# Designing a minibinder for a PadR family transcriptional regulator

Target, a PadR family transcriptional regulator: MYELIILGFLMRSVSHGYRIAKIINDMIGPYAKVSSGRLYPLFDKLAQDGFIAMVQGDEDATRQRQYEITEKGRQRFHQLMMDTSTNLGEYRKLFGFKFVFIDLLLPDEQLYLLDHFMNYCQTHIFYINSEIEDLKSRESEIGVNMWASLAIMEQTKSQWQLELQWATKSREQLKLKNSN

Starting binder: SEESRREDEALARRIIADMRRLKAGKEAGGLPFAVIFEADSERYLEILEEMARRNPEFEPYVRELREILE

Here is the predicted structure of the unmutated complex.
Amino acid sequence: MYELIILGFLMRSVSHGYRIAKIINDMIGPYAKVSSGRLYPLFDKLAQDGFIAMVQGDEDATRQRQYEITEKGRQRFHQLMMDTSTNLGEYRKLFGFKFVFIDLLLPDEQLYLLDHFMNYCQTHIFYINSEIEDLKSRESEIGVNMWASLAIMEQTKSQWQLELQWATKSREQLKLKNSN
Amino acid sequence: SEESRREDEALARRIIADMRRLKAGKEAGGLPFAVIFEADSERYLEILEEMARRNPEFEPYVRELREILE
Repeated sequence: MYELIILGFLMRSVSHGYRIAKIINDMIGPYAKVSSGRLYPLFDKLAQDGFIAMVQGDEDATRQRQYEITEKGRQRFHQLMMDTSTNLGEYRKLFGFKFVFIDLLLPDEQLYLLDHFMNYCQTHIFYINSEIEDLKSRESEIGVNMWASLAIMEQTKSQWQLELQWATKSREQLKLKNSN
Repeated sequence: SEESRREDEALARRIIADMRRLKAGKEAGGLPFAVIFEADSERYLEILEEMARRNPEFEPYVRELREILE
């Protein structure tokens, strides 16, 4: 997840590691934080693997390091953007990060990612509907009030419906941008 | 419910449309789409088969996907 974000910002311009780290922390919200002790080793690993290269030779402070993406890094970024088979448990969040960089993809690739995410949302709705039906059947059979469980399932379904609506609108907007 | 049925049919139709597009991309020589097509095909078939198990009127979508995968 953070590998994608780092490479994505470096796709746009040469940047300092501390600026990217700040952006990542702003993106993950007020209750989550990723420390420099987790992020700077990732910059080091990406450099070691040849995906990024240090541009300025300020050797005394990792916070001052400036990086640029390599051709291998551009290929890695594209691979990460198009990978829809991993991290499915956290894919709602991962898709949000992909969408920030979606303009870096070809039009057919953009539409694939949106259509995949719309299917991802609707799959959640399908399984939630199935769970609601199953729970209602057990409630009737057992005689136990499942109101709170049903209420949470309905609320979760509504969240996925809202996400689906947003993704649908975003797909239409991308098609319009690509026509101009 | 009828709302749930409409939502499930929308998903089934989108799966079919998406897999057709992926197959066309794969056949045009797009390597990323060939890998994606293989990864998506197993997952989407499982989803459609579960739909058809719960509601047999979705069986035509299972058959259509199997034809696409041929």

All structures and outcomes here are computed predictions, with nothing measured in a laboratory.

## Round 1

Does arginine in place of the binder's Gly30 affect binding?

Result: It seems to, as predicted binding improves greatly. This loop glycine has no lasting target contact, whereas arginine forms salt bridges with the target's Asp108 and Glu109, probably adding an anchor at that acidic patch. This design becomes the reference, the running best on which substitutions are made and judged.

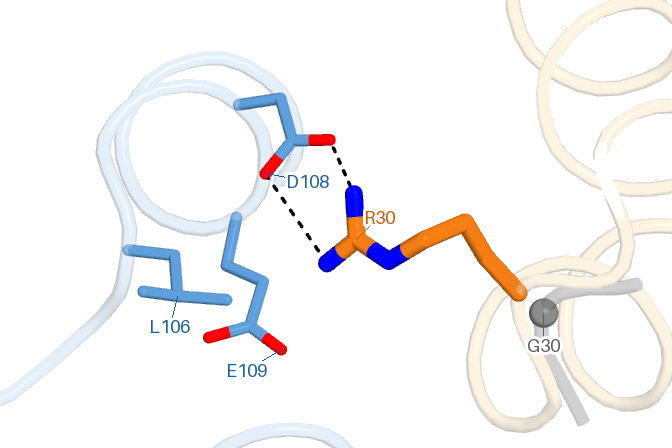
Arginine (orange) in place of Gly30 (gray), with target residues Leu106, Asp108 and Glu109 in blue. Each close-up shows one of several predicted models, with close polar atoms joined by dashes; some don't hold up in repeat predictions, and the text doesn't count them.

## Round 2

What follows from valine in place of Phe33 and isoleucine in place of Arg54?

Result: Predicted binding becomes much weaker, so the reference stands. In helix 2, valine loses phenylalanine's packing against the target's Asp108, Glu109 and Tyr112. Isoleucine rests on target Phe126, giving up hydrogen bonds to Ser130 and salt bridges with Glu133 and Asp134. Either substitution could be responsible.

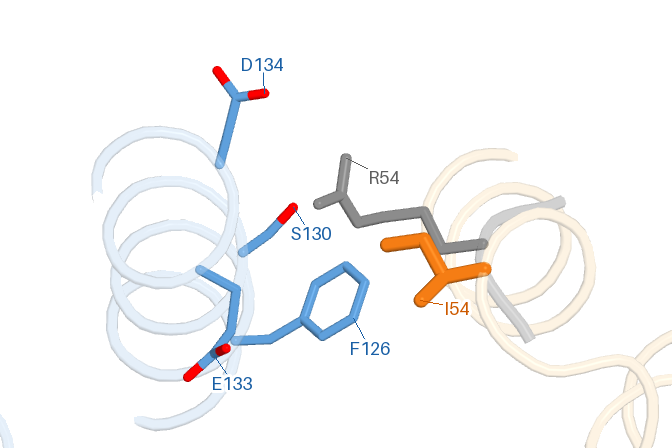
Isoleucine in place of Arg54, with target Phe126, Ser130, Glu133 and Asp134.

## Round 3

Which way does affinity move with threonine in place of Ser4?

Result: Predicted affinity stays about level. Early in helix 1, serine grazes the target's Asn129, and the larger threonine packs against it to no evident benefit. Ser4 stays.

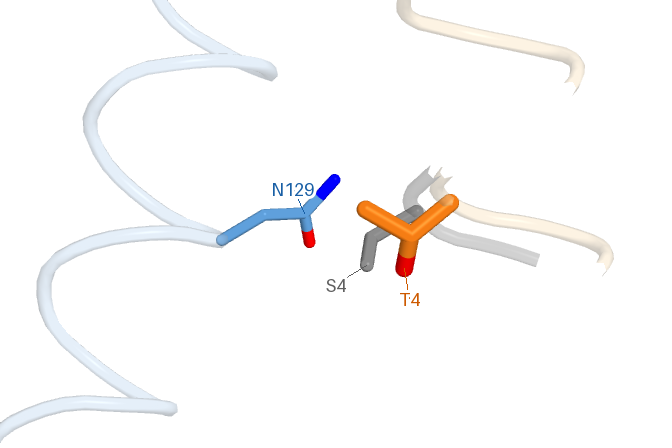
Threonine in place of Ser4, with target Asn129.

## Round 4

With leucine in place of Asp40, does binding go down?

Result: Yes, predicted binding falls sharply. This helix 2 aspartate hydrogen-bonds to the target's Tyr112, while leucine only brushes Thr84, Tyr112 and His116. The binder's Asp18 and Tyr44 also each lose a contact with target Asn119. The site appears to need a polar side chain, and Asp40 is retained.

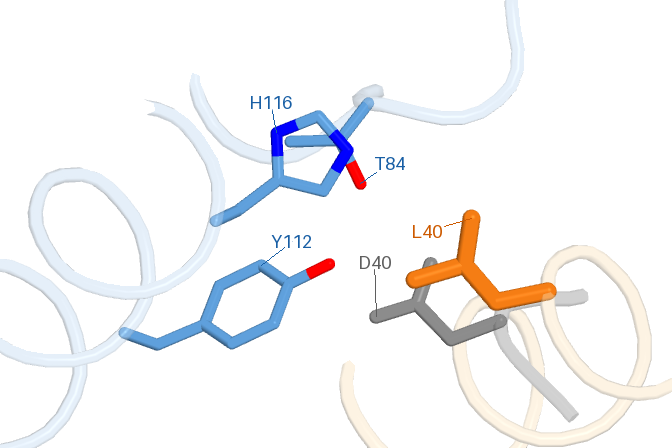
Leucine in place of Asp40, with target Thr84, Tyr112 and His116.

## Round 5

Do glutamine in place of Arg14 and valine in place of Glu50 affect binding?

Result: Apparently so, as predicted binding weakens. In helix 1, glutamine still lies against the target's Asn119 but lacks arginine's hydrogen bond to Gln122. In helix 2, valine keeps contact with target Phe126 but loses Tyr127. These effects cannot be separated, and neither substitution is kept.

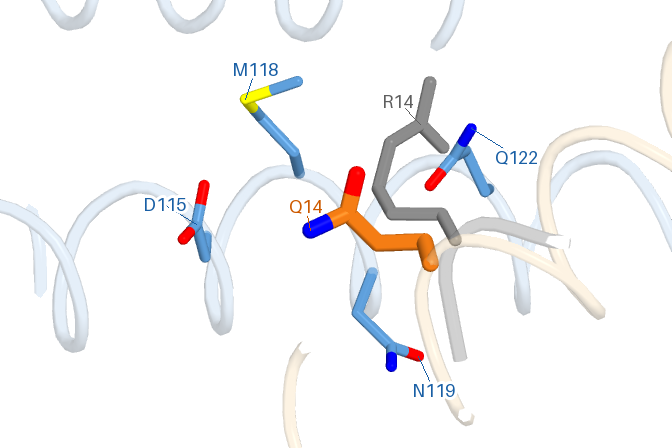
Glutamine in place of Arg14, with target Asp115, Met118, Asn119 and Gln122.

## Round 6

What consequence do histidine in place of Arg14 and glutamine in place of Arg54 have?

Result: Essentially none for predicted binding, so the reference stands. Histidine preserves the hydrogen bond to the target's Gln122 and adds others to Asp115 and Asn119. Glutamine still bonds to target Ser130 but loses both salt bridges. Those bridges may be dispensable, or histidine may compensate.

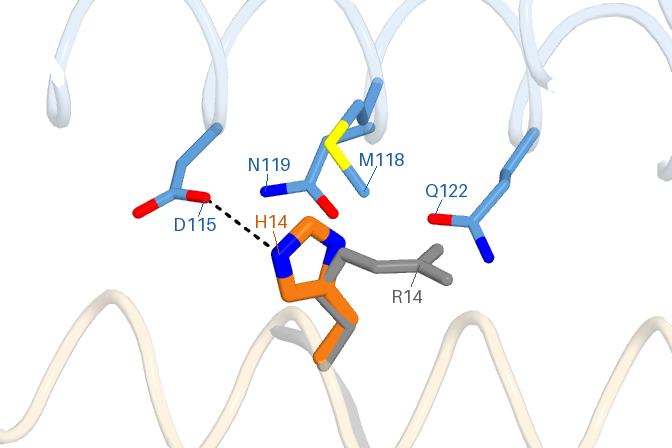
Histidine in place of Arg14, with target Asp115, Met118, Asn119 and Gln122.

## Round 7

In which direction does lysine in place of Ile36 move affinity?

Result: Downward, by prediction. Both side chains reach from helix 2 to pack against the target's Tyr112, and lysine adds a hydrogen bond to the backbone of Met82. The contacts do not explain the decline, though partly burying a charge may be costly. Ile36 stays.

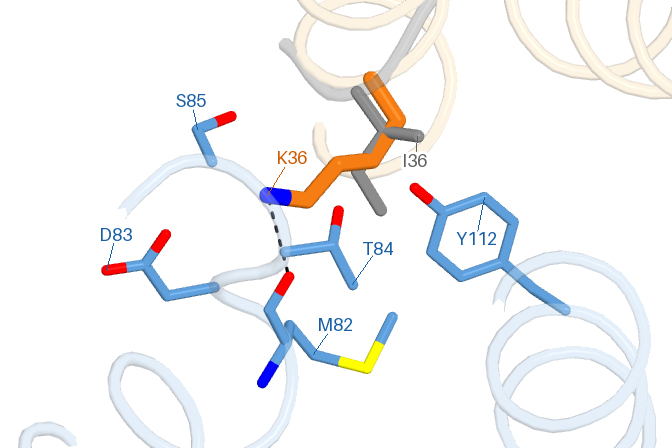
Lysine in place of Ile36, with target Met82 through Ser85 and Tyr112.

## Round 8

Does binding drop with glutamine in place of Glu7?

Result: No, it is predicted to stay about level. From helix 1, glutamine keeps the hydrogen bond to the target's Asn129, but the bonds to Gln122 and Gln161 and the salt bridge with Lys157 disappear. The negative charge thus seems unnecessary, although the reference keeps Glu7.

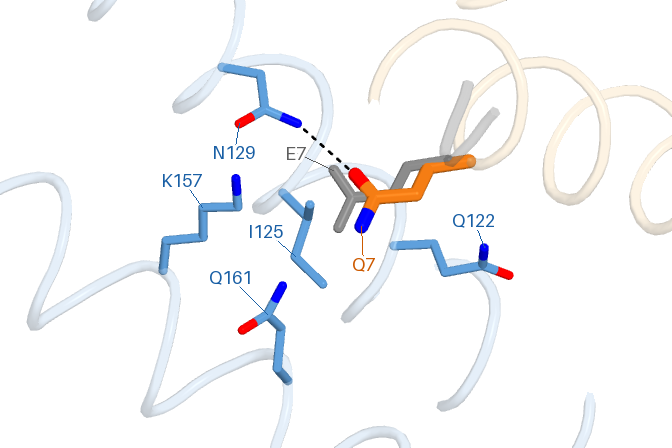
Glutamine in place of Glu7, with target Gln122, Asn129, Lys157 and Gln161.

## Round 9

Is binding affected by aspartate in place of Ser4 and proline in place of Ala10?

Result: It seems so, since modelled binding weakens. Aspartate trades a glancing contact with the target's Asn129 for a position near the like-charged Glu133. Proline, like alanine, hardly meets target Gln122, but may distort helix 1. Either repulsion or distortion could be the cause, and both substitutions are dropped.

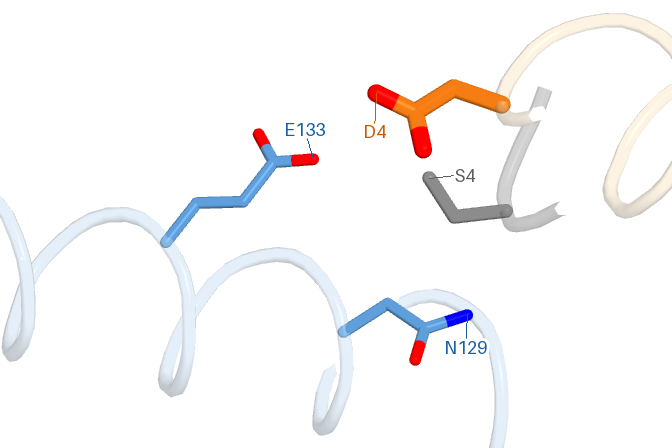
Aspartate in place of Ser4, with target Asn129 and Glu133.

## Round 10

What happens with isoleucine in place of Asp8 and serine in place of Ala10?

Result: Predicted binding becomes weaker, and neither is kept. Their own contacts offer no explanation: position 8 still rests on the target's Phe126, and position 10 still skims Gln122. Elsewhere, binder Glu7 loses its hydrogen bond to target Asn129, and binder Arg54 its salt bridge with target Glu133, suggesting a small shift.

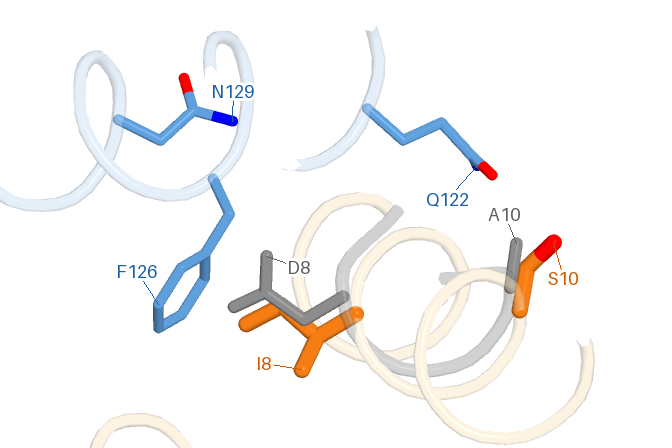
Isoleucine in place of Asp8 and serine in place of Ala10, with target Gln122, Phe126 and Asn129.

## Round 11

Where does affinity go with asparagine in place of Asp8 and histidine in place of Leu11?

Result: Upward, by prediction, and both enter the reference. In helix 1, asparagine sheds a charge while staying against the target's Phe126. Leucine packs against target Asn119 and Gln122, and histidine against Gln122 and Thr123. A polar ring may suit these polar neighbours, but neither substitution can be credited alone.

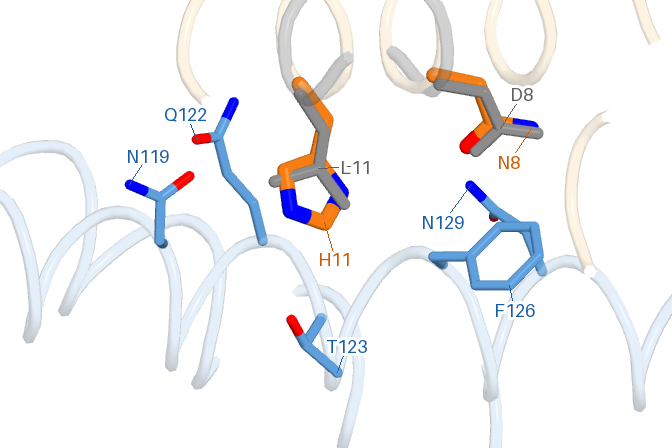
Histidine in place of Leu11 and asparagine in place of Asp8, with target Asn119, Gln122, Thr123 and Phe126.

## Round 12

With arginine in place of Glu7, does binding decline?

Result: Yes, predicted binding drops steeply. Arginine only grazes the target's Ile125 and Asn129, losing the hydrogen bonds to Asn129 and Gln161 and the salt bridge with Lys157. Since neutral glutamine is tolerated, the likely trouble is a positive charge near Lys157 or the missing Asn129 bond. Glu7 stays.

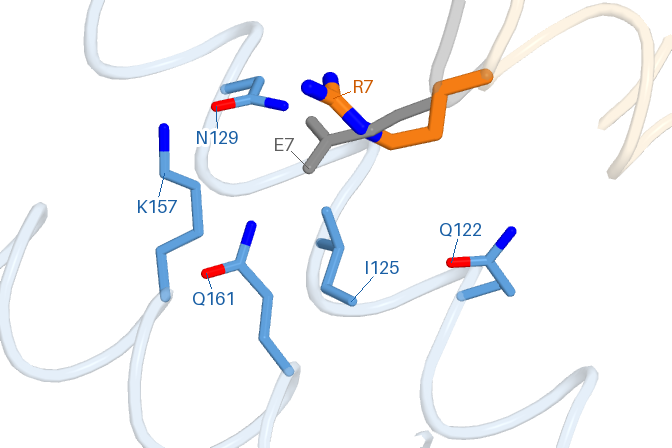
Arginine in place of Glu7, with target Ile125, Asn129, Lys157 and Gln161.

## Round 13

Does methionine in place of Asp18 alter binding?

Result: It does not appear to, as predicted binding is about the same. This helix 1 aspartate sits near the target's like-charged Asp115 and hydrogen-bonds to Asn119. Methionine packs against target Tyr112, Asp115 and His116, perhaps just offsetting the lost bond. The reference is unchanged.

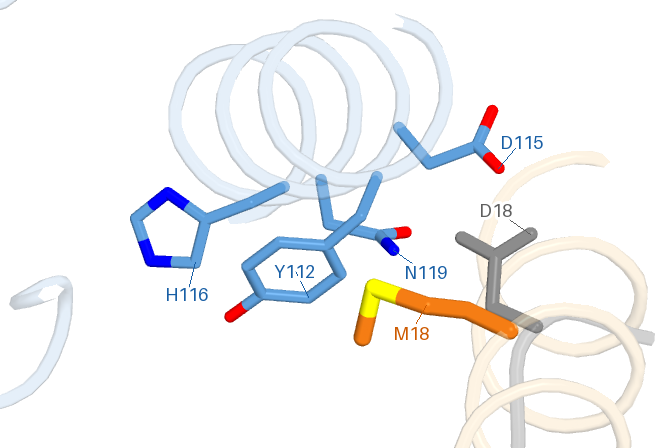
Methionine in place of Asp18, with target Tyr112, Asp115, His116 and Asn119.

## Round 14

What comes of asparagine in place of Arg14 and threonine in place of Pro32?

Result: Predicted binding becomes stronger, and both are carried forward. Asparagine gives up arginine's packing against the target's Met118, Asn119 and Gln122 but preserves the Gln122 hydrogen bond. In helix 2, proline only skims target His78 and Glu109, whereas threonine settles against Met82. Either change could supply the gain.

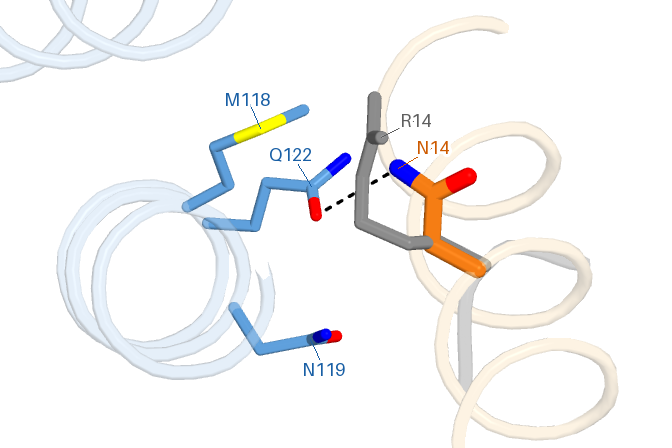
Asparagine in place of Arg14, with target Met118, Asn119 and Gln122.

## Round 15

On this reference, which way does methionine in place of Asp18 move affinity?

Result: Predicted affinity rises, and methionine is kept. It removes the like-charge pairing with the target's Asp115 and packs against Tyr112, Asp115, His116 and now Asn119. Aspartate's hydrogen bond is gone, but binder His11 bonds to target Asn119, and binder Asn14 to the backbone of target Asp115. The shorter neighbour at position 14 may explain the contrast with round 13, although Thr32 is also new.

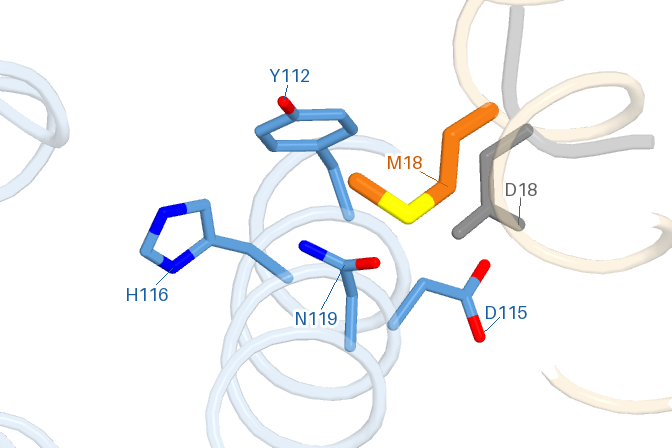
Methionine in place of Asp18, with target Tyr112, Asp115, His116 and Asn119.

## What does this target want from a binder?

The best design overall comes from round 15: SEESRRENEAHARNIIAMMRRLKAGKEAGRLTFAVIFEADSERYLEILEEMARRNPEFEPYVRELREILE

It carries Asn8, His11, Asn14, Met18, Arg30 and Thr32. It is predicted to bind far better than the starting binder, with a confidently modelled interface.

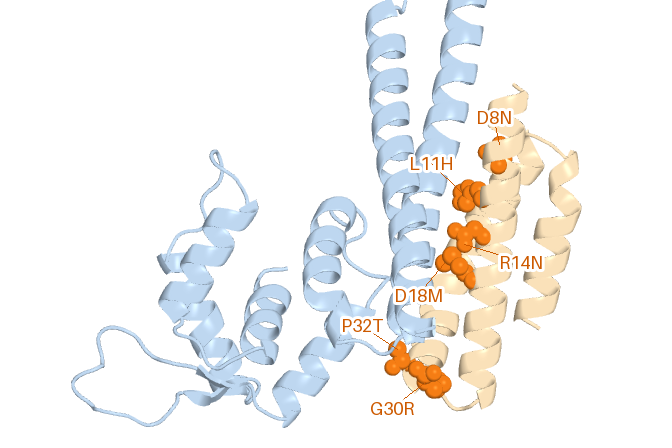
The final complex, with the target pale blue, the binder pale orange and side chains that differ from the start as orange spheres.

The predictions favor a positive side chain at binder position 30, facing the target's Asp108 and Glu109. This is the clearest gain from a single substitution.

Along helix 1, they favor hydrogen-bonding side chains: position 7 toward the target's Asn129, position 11 toward Asn119 and Thr123, and position 14 toward Gln122. The evidence for 11 and 14 comes only from paired substitutions. Methionine suits position 18, beside target Tyr112 and Asp115, but its benefit appears only with Asn14 and Thr32 in the binder.

Along helix 2, they favor hydrophobic isoleucine at 36 against the target's Met82 and Tyr112, a polar residue at 40, whose hydrogen-bond partner can vary, and possibly an aromatic ring at 33. Binder Glu50 and Met51 join Asn8 around target Phe126, and binder Arg54 reaches target Ser130 and Asp134.

The predictions argue against arginine at binder position 7, lysine at 36 and leucine at 40. Less certainly, because each comes with a second substitution, they discourage shrinking Phe33, placing an acid at position 4 and putting proline within helix 1.